# Mutations in a minibinder against a tRNA methyltransferase

The target is tRNA (guanine-N(7)-)-methyltransferase from *Vanderwaltozyma polyspora*.

Target sequence: MDLRNPNRDPNSRRVLYRTNKEENRKELKHVKIDESTLAQEGKKLDLPKKRFYRQRAHSNPFSDHQLDYPTSPDDMNWSKLFPHYYDSTTGKMTKDVTIADIGCGFGGLLIDLSPAFPEDLILGMEIRVQVTNYVEDRIIALRTNHAKDYQYQNINVIRGNAMKFLPNFFQRAQLSKMFFCFPDPHFKQRKHKARIITNTLLSEYAYVLKDNGVIYTITDVEDLHNWMVKHLEEHPLFERYDKEWEDNDKCVQIMRNATEEGKKVERKKGDKFVACFRRLPNPAIV

Starting binder sequence: MIPIEFLERFMFILAVAQYKLQKYIEKNGSGNKKARKLLDSLEELRFIFFQERWKYELKEEKK

This is the structural model for those sequences.
Amino acid sequence: MDLRNPNRDPNSRRVLYRTNKEENRKELKHVKIDESTLAQEGKKLDLPKKRFYRQRAHSNPFSDHQLDYPTSPDDMNWSKLFPHYYDSTTGKMTKDVTIADIGCGFGGLLIDLSPAFPEDLILGMEIRVQVTNYVEDRIIALRTNHAKDYQYQNINVIRGNAMKFLPNFFQRAQLSKMFFCFPDPHFKQRKHKARIITNTLLSEYAYVLKDNGVIYTITDVEDLHNWMVKHLEEHPLFERYDKEWEDNDKCVQIMRNATEEGKKVERKKGDKFVACFRRLPNPAIV
Amino acid sequence: MIPIEFLERFMFILAVAQYKLQKYIEKNGSGNKKARKLLDSLEELRFIFFQERWKYELKEEKK
Repeated sequence: MDLRNPNRDPNSRRVLYRTNKEENRKELKHVKIDESTLAQEGKKLDLPKKRFYRQRAHSNPFSDHQLDYPTSPDDMNWSKLFPHYYDSTTGKMTKDVTIADIGCGFGGLLIDLSPAFPEDLILGMEIRVQVTNYVEDRIIALRTNHAKDYQYQNINVIRGNAMKFLPNFFQRAQLSKMFFCFPDPHFKQRKHKARIITNTLLSEYAYVLKDNGVIYTITDVEDLHNWMVKHLEEHPLFERYDKEWEDNDKCVQIMRNATEEGKKVERKKGDKFVACFRRLPNPAIV
Repeated sequence: MIPIEFLERFMFILAVAQYKLQKYIEKNGSGNKKARKLLDSLEELRFIFFQERWKYELKEEKK
């Protein structure tokens, strides 16, 4: 290793890379990015490279770091996540988040949904710090590189544990769509309570979903698929869509190959198990 | 009727407690039956407060 040239040391290159990206995040992650912000510089930002974001193969989604959560949706500063949709004259957001990607990973679904649903604000939730940093850096670069026509202003990511805090982020009936793409299967029976689809959590998901809102699930693990379908079918506020509906749905088409996990399964020619559920109207008596 | 700000605050406090207890169980022994029973009780209590918040909001909507 040539210590006289830090650019040839792999560890020094990773540190410099992450430091540069952190500086960009501090400057840009909460800023309205438009042509006047960056057009004078003519600057384009490189998309982040996954190899510079450390990943733990078996990371625990409930790591020991403290996570900042609002006590209610009114405590969220949504204008920092979606500054293009903040009206400073009224002091209010012009749109609310209507689509959530639960456990969004490296953000592939967010990127693909952005142009497909340009009138929706789309929020990814991911608990892993380095993965979330990657998604933040990618969104900043995409917004910067497409500042002239405001692309990717309608997507963002937060660090969050949806299993415990979803009603802290979203109001009743706020969401039209929720995505659970390739969630952690937790194969051992003693860990089934850590699965993101359970009876108690489904009631929280039903709370934040509007009437006729949709839960989308996809996994390559048949046991997990059967678990999710069983719990959703047993819940009184969810009804499964049939295969014809799935085959014609834009989101199903997008989510099959939008994620790293979906692309990996496709390259291995593996099965992908999809289920979609409609949020039924509340019964007359609750 | 419990004020909405108490329901939200208690739901948050219970969610934090539930998270920390799950972390304890994962680190210190997933076979600890007493700790798992306590976790189940916290989940049930959190859900009771959530249902009260939901009922509150449905009543406010009908006004």

All structures are computer models, and the effects on binding are predicted from them, not measured.

## 1. Position 26

The starting design is the template, and the first mutant has alanine in place of Glu26, a helix 1 residue that hydrogen-bonds to target Asn60. Predicted affinity falls, and the mutation is dropped. The model cannot place this mutant reliably, perhaps because alanine removes the hydrogen bond and offers little packing surface in return.

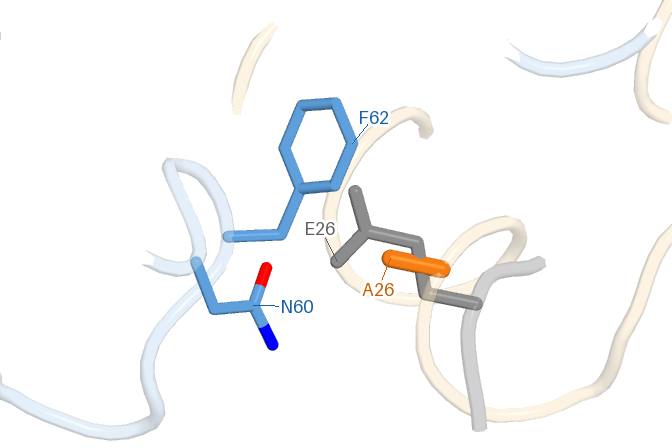
Alanine (orange) in place of Glu26 (gray), with target Asn60 and Phe62 (blue). Dashes in these pictures mark polar contacts in a single prediction; the description keeps to bonds found in a majority of the models.

## 2. Position 58

Helix 2 receives valine in place of Leu58, which only grazes target Arg172 and Asn282. This mutant is less likely to bind, by the model, so leucine stays. No dependable complex emerges, and such light original contacts do not explain the loss.

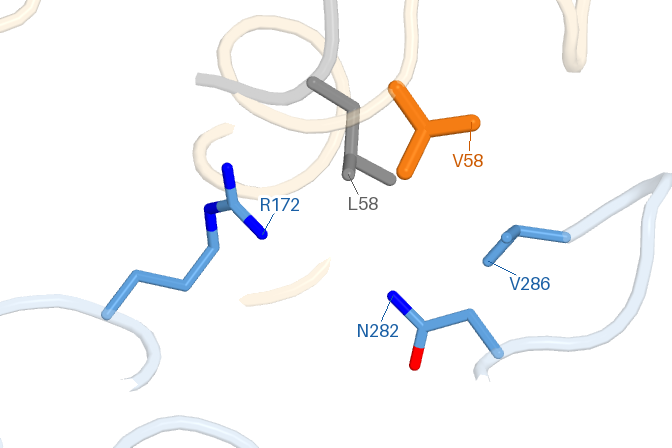
Valine in place of Leu58, overlaid on the template's pose near target Arg172, Asn282 and Val286.

## 3. Position 50

This mutant has leucine in place of Phe50, whose ring extends from helix 2 against target Pro167, Ser203, Glu204 and Tyr207. Predicted affinity is lower, and the template is unchanged. The new contacts are uncertain, but leucine probably covers this patch less fully than a broad aromatic ring.

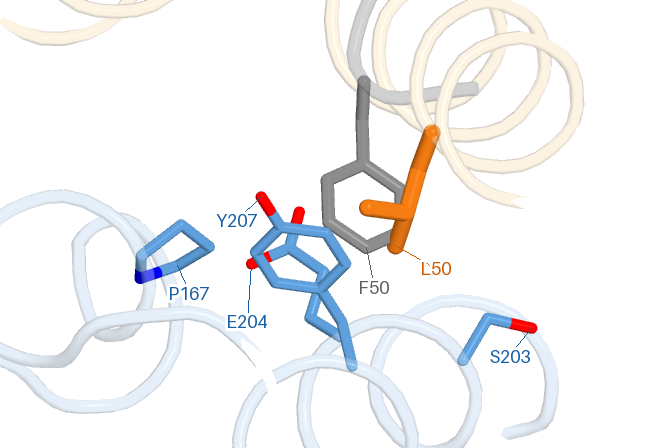
Leucine in place of Phe50, among target Pro167, Ser203, Glu204 and Tyr207.

## 4. Position 12

Helix 1 takes isoleucine in place of Phe12, which rests against target Tyr69, Thr71 and Phe165. Predicted affinity falls, so phenylalanine is retained. The binding geometry is unresolved; a β-branched side chain may fit this partly aromatic surface less well than a flat ring.

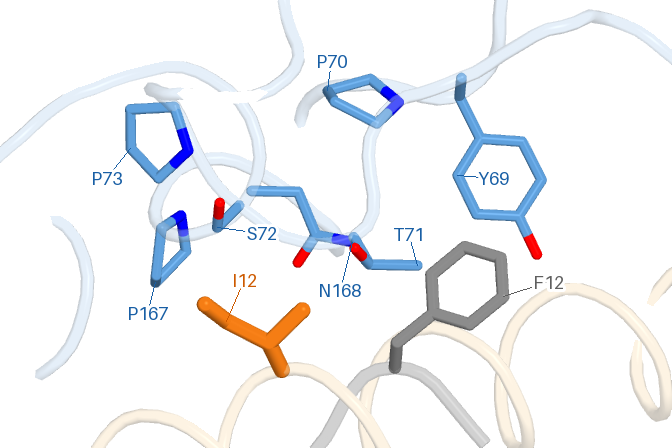
Isoleucine in place of Phe12, near target Tyr69, Pro70 and Thr71.

## 5. Positions 19, 22 and 26

Helix 1 carries asparagine in place of Tyr19, leucine in place of Gln22 and phenylalanine in place of Glu26. In the template, Tyr19 lies against target Phe62 and hydrogen-bonds to its backbone, Gln22 brushes target Phe62 and Lys193, and Glu26 bonds to target Asn60.

The combination has lower predicted affinity and is set aside. The model finds no convincing placement, and no single mutation can be blamed.

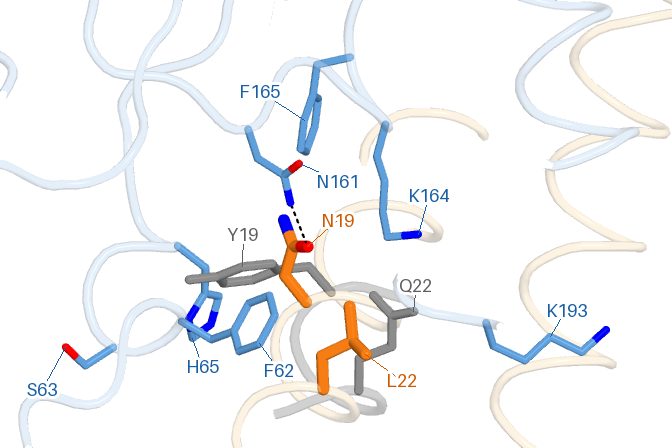
Asparagine in place of Tyr19 and leucine in place of Gln22, near target Phe62, Phe165 and Lys193.

## 6. Positions 23, 43 and 46

The mutations are histidine in place of Lys23 on helix 1, with arginine in place of Glu43 and glutamate in place of Arg46 on helix 2. Lys23 bonds to the backbone of target Phe62 and pairs with target Asp64, while Glu43 scarcely reaches target Lys164. Arg46 leans on that lysine, bonds to its backbone and forms a salt bridge with target Glu204.

By the model, this mutant is less likely to bind, and the template stands. Its position on the target is uncertain. Repulsion between the new glutamate and target Glu204 is plausible, although that mutation is not tested alone.

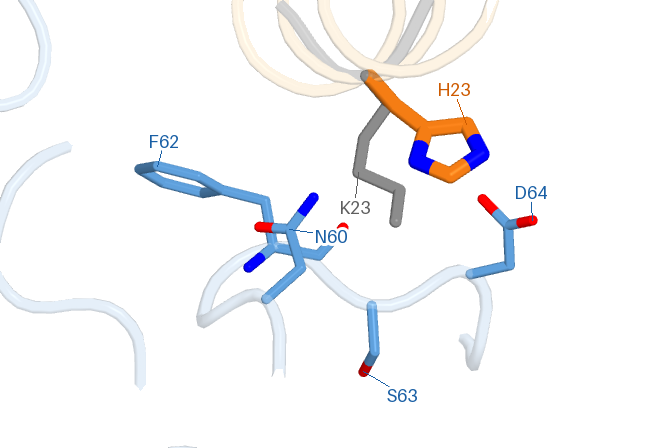
Histidine in place of Lys23, overlaid on the template's pose near target Phe62 and Asp64.

## 7. Positions 18, 19 and 62

This mutant has tyrosine in place of Gln18, asparagine in place of Tyr19 and glutamine in place of Lys62. On helix 1, Gln18 touches target Lys164, and Tyr19 packs and hydrogen-bonds with target Phe62. The binder's Lys62, at the end of helix 2, has no lasting partner.

Predicted affinity rises sharply, and the mutant becomes the template. The binder settles into a shifted pose, with Tyr18 against target Tyr69, Lys164 and Phe165 and hydrogen-bonded to the lysine. Asn19 meets target Asp68 and Tyr69, bonding to the latter's backbone. Gln62 lies against target Ala284 and Ile285 and bonds to the backbone of target Pro283 and Ile285.

Elsewhere, Ala15 reaches target Thr71 and Lys23 pairs with target Asp68. Arg46 trades target Lys164 for Phe165, which binder Phe12 leaves. Aromatic packing and amide bonds to exposed loop backbone may both help, but their contributions cannot be separated.

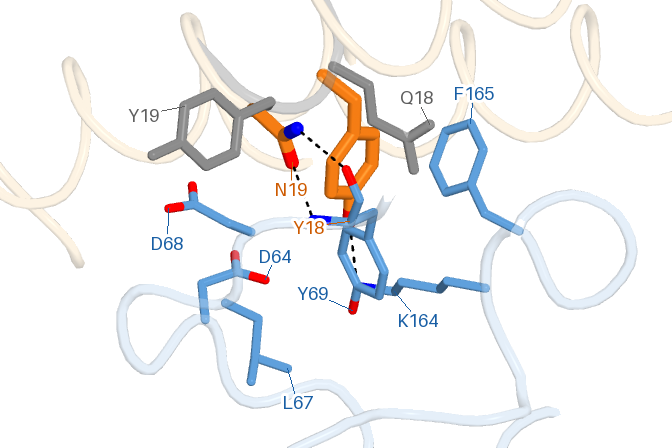
Tyrosine in place of Gln18 and asparagine in place of Tyr19, with the old binder overlaid on the new pose near target Asp68, Tyr69, Lys164 and Phe165.

## 8. Position 46

The mutation is threonine in place of Arg46, which now lies against target Phe165 and pairs with target Glu204. Predicted affinity is much lower, so arginine stays. No reliable complex is modelled; short, neutral threonine presumably supplies neither the reach nor the charge of arginine.

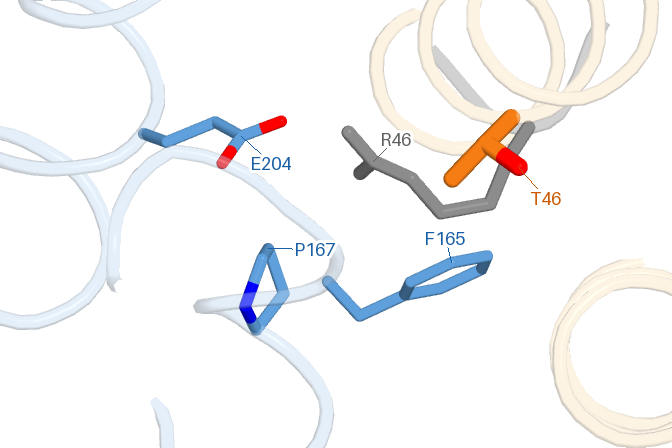
Threonine in place of Arg46, near target Phe165, Pro167 and Glu204.

## 9. Positions 12, 57 and 61

This mutant combines leucine in place of Phe12, aspartate in place of Glu57 and phenylalanine in place of Glu61. Phe12 touches target Thr71. Both helix 2 glutamates form salt bridges with target Arg172, and Glu57 also packs and hydrogen-bonds with target Tyr207.

Predicted affinity falls steeply, and none of the mutations is kept. The model leaves the pose in doubt. Weaker charge pairing with target Arg172 may contribute, though the effects are confounded.

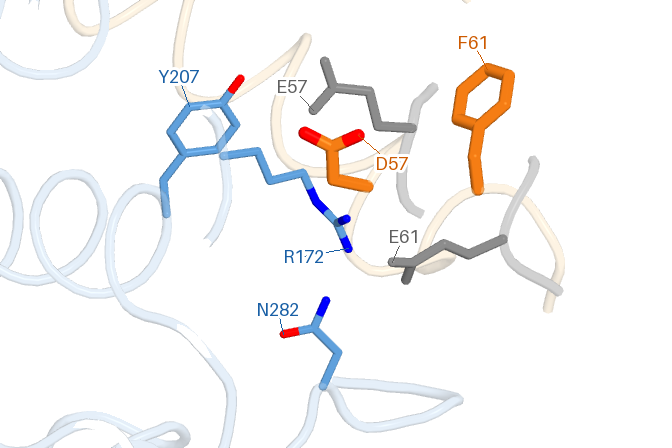
Aspartate in place of Glu57 and phenylalanine in place of Glu61, near target Arg172, Tyr207 and Asn282.

## 10. Position 26

Helix 1 takes phenylalanine in place of Glu26, which in the current pose touches target Gln66. Predicted affinity is higher, and the mutation joins the template. The ring lies against target Phe62 and His65, aromatic neighbours that likely suit it better than they would a carboxylate. Mutant 5 contains the same mutation, so its value may depend on the pose or be masked there by the other changes.

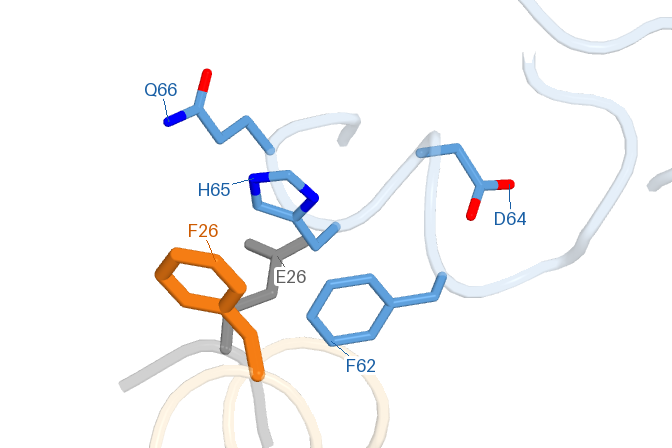
Phenylalanine in place of Glu26, beside target Phe62, His65 and Gln66.

## 11. Positions 50, 58 and 61

Helix 2 carries lysine in place of Phe50, valine in place of Leu58 and tryptophan in place of Glu61. Phe50 covers the patch around target Pro167 and Tyr207, Leu58 now rests on target Asn282 and Ile285, and Glu61 pairs with target Arg172.

The model finds this mutant far less likely to bind, and it is discarded. With no trustworthy placement, burial of lysine's charge and loss of the salt bridge are only possible causes.

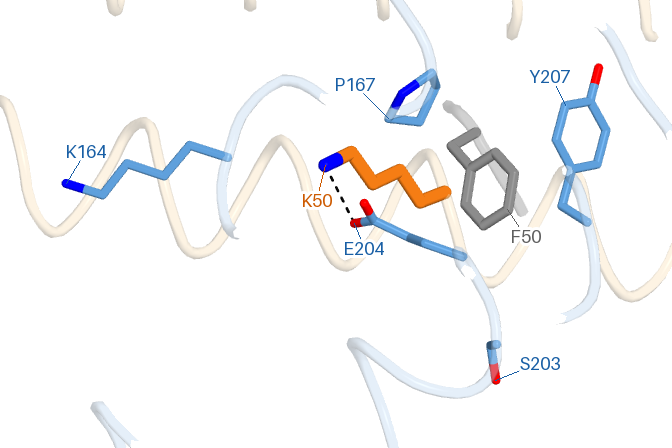
Lysine in place of Phe50, near target Pro167, Glu204 and Tyr207.

## 12. Position 61

Here the only mutation is valine in place of Glu61, a salt-bridge partner of target Arg172. Predicted affinity falls a long way, so glutamate remains. Valine makes no persistent contact and the binder shifts: Glu57 loses its hydrogen bond to target Tyr207, and Leu58 leaves target Asn282 and Ile285. The salt bridge appears to hold this end of helix 2 in position.

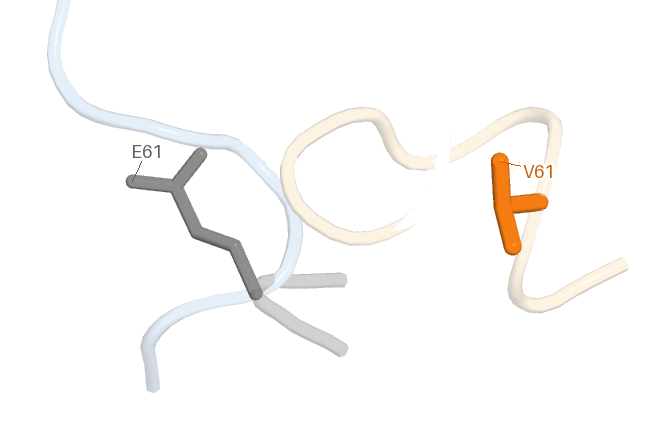
Valine in place of Glu61, with the old binder overlaid on the new pose and no target residue within drawing range.

## 13. Position 50

Leucine in place of Phe50 is now tested on the current template, where the ring still contacts target Pro167, Ser203, Glu204 and Tyr207. Predicted affinity is far lower, and phenylalanine is kept.

Leucine misses target Pro167 but retains the other partners, and the pose changes. Helix 1 gains contacts with target Asn60, Pro70 and Phe165 while losing others with Asp68, Tyr69 and Thr71. The ring's reach to the proline may therefore help orient the whole binder.

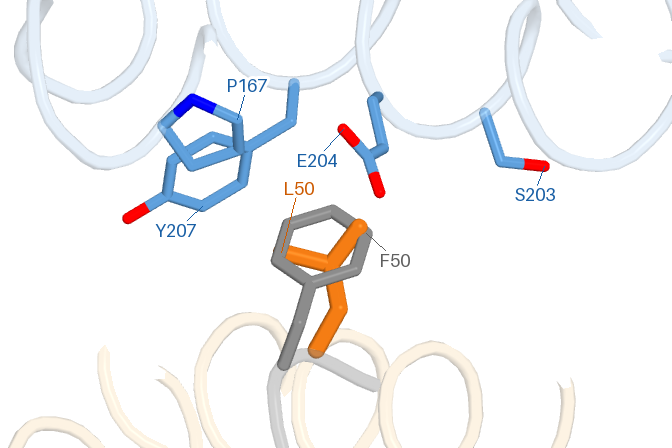
Leucine in place of Phe50, beside target Pro167, Ser203, Glu204 and Tyr207.

## 14. Position 61

This mutant has tryptophan in place of Glu61, the acid paired with target Arg172. It is much less likely to bind, by the model, and is not carried forward. Its pose is poorly defined. Together with the valine result, this suggests that neither a small nor a large hydrophobic side chain can replace the negative charge.

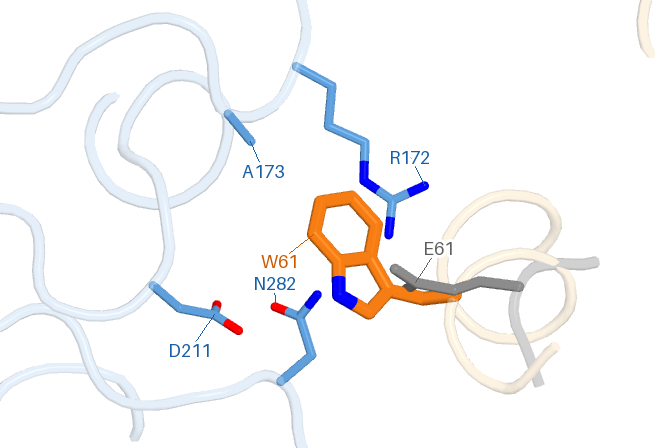
Tryptophan in place of Glu61, overlaid on the template's pose near target Arg172, Asp211 and Asn282.

## 15. Position 15

Helix 1 receives methionine in place of Ala15, which touches target Thr71 and Phe165. Predicted affinity rises, making this mutant the template. Methionine keeps those partners and adds target Tyr69, although Tyr18 no longer packs against target Lys164, nor Phe50 against target Ser203. The flexible, nonpolar chain probably fills space that alanine leaves open beside the target's rings.

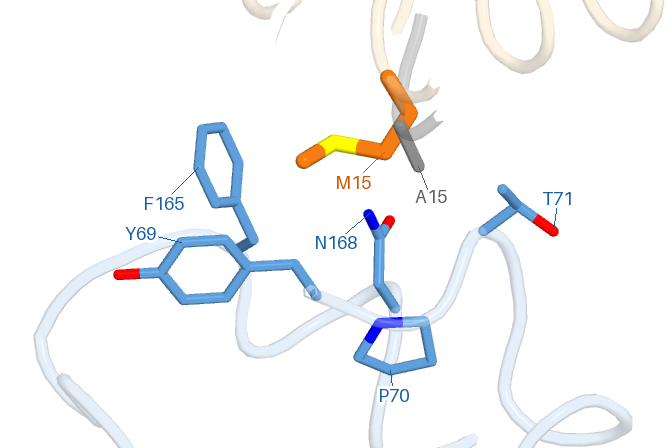
Methionine in place of Ala15, among target Tyr69, Thr71 and Phe165.

## 16. Position 15

The mutation is lysine in place of Met15, which sits against target Tyr69, Thr71 and Phe165. Predicted affinity falls sharply, so methionine stays. The model settles on no clear arrangement. Lysine is similarly long and flexible, which points to its charge as the likely problem in this largely nonpolar site.

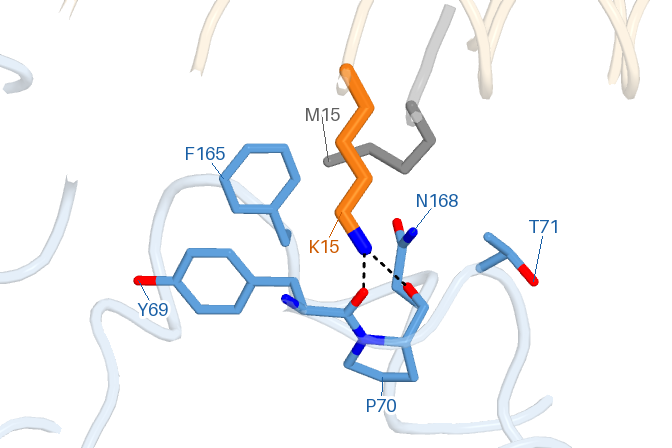
Lysine in place of Met15, near target Tyr69, Thr71 and Phe165.

## 17. Position 57

Helix 2 takes aspartate in place of Glu57, which lies against target Arg172 and Tyr207, forming a salt bridge and a hydrogen bond respectively. Predicted affinity is lower, and the template is retained. Aspartate preserves both polar interactions but stops packing against the tyrosine, and Gln62 loses its bond to the backbone of target Pro283. Glutamate's extra methylene thus seems to matter alongside its charge.

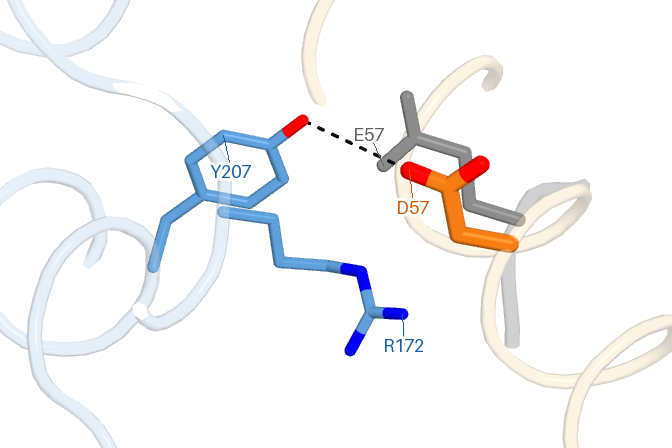
Aspartate in place of Glu57, beside target Arg172 and Tyr207.

## Final design and target preferences

Mutant 15 is the best design, with a confidently modelled interface and far higher predicted affinity than the start. It carries the new residues Met15, Tyr18, Asn19, Phe26 and Gln62.

Final binder sequence: MIPIEFLERFMFILMVAYNKLQKYIFKNGSGNKKARKLLDSLEELRFIFFQERWKYELKEEQK

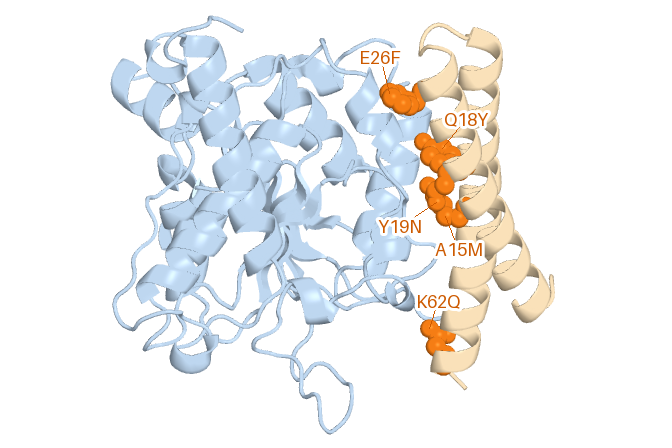
The final complex, with the target pale blue, the binder pale orange and side chains that differ from the start as orange spheres.

On binder helix 1, the predictions favor nonpolar and aromatic side chains facing the target's loops: Phe12 at target Thr71, Met15 at target Tyr69 and Phe165, and Phe26 at target His65. Tyr18 and the backbone-binding amides Asn19 and, on helix 2, Gln62 are supported only as a group.

On helix 2, they favor an aromatic ring at position 50 spanning target Pro167 and Tyr207, a long positive side chain at 46 facing target Glu204, and glutamates at 57 and 61 around target Arg172. Binder Phe47 and Trp54 also pack against the target helix bearing Ser203, but are untested.

The predictions disfavor aliphatic replacements for the rings at binder positions 12 and 50, lysine at 15, hydrophobic residues at 61, and shortened side chains at 26, 46, 57 and 58.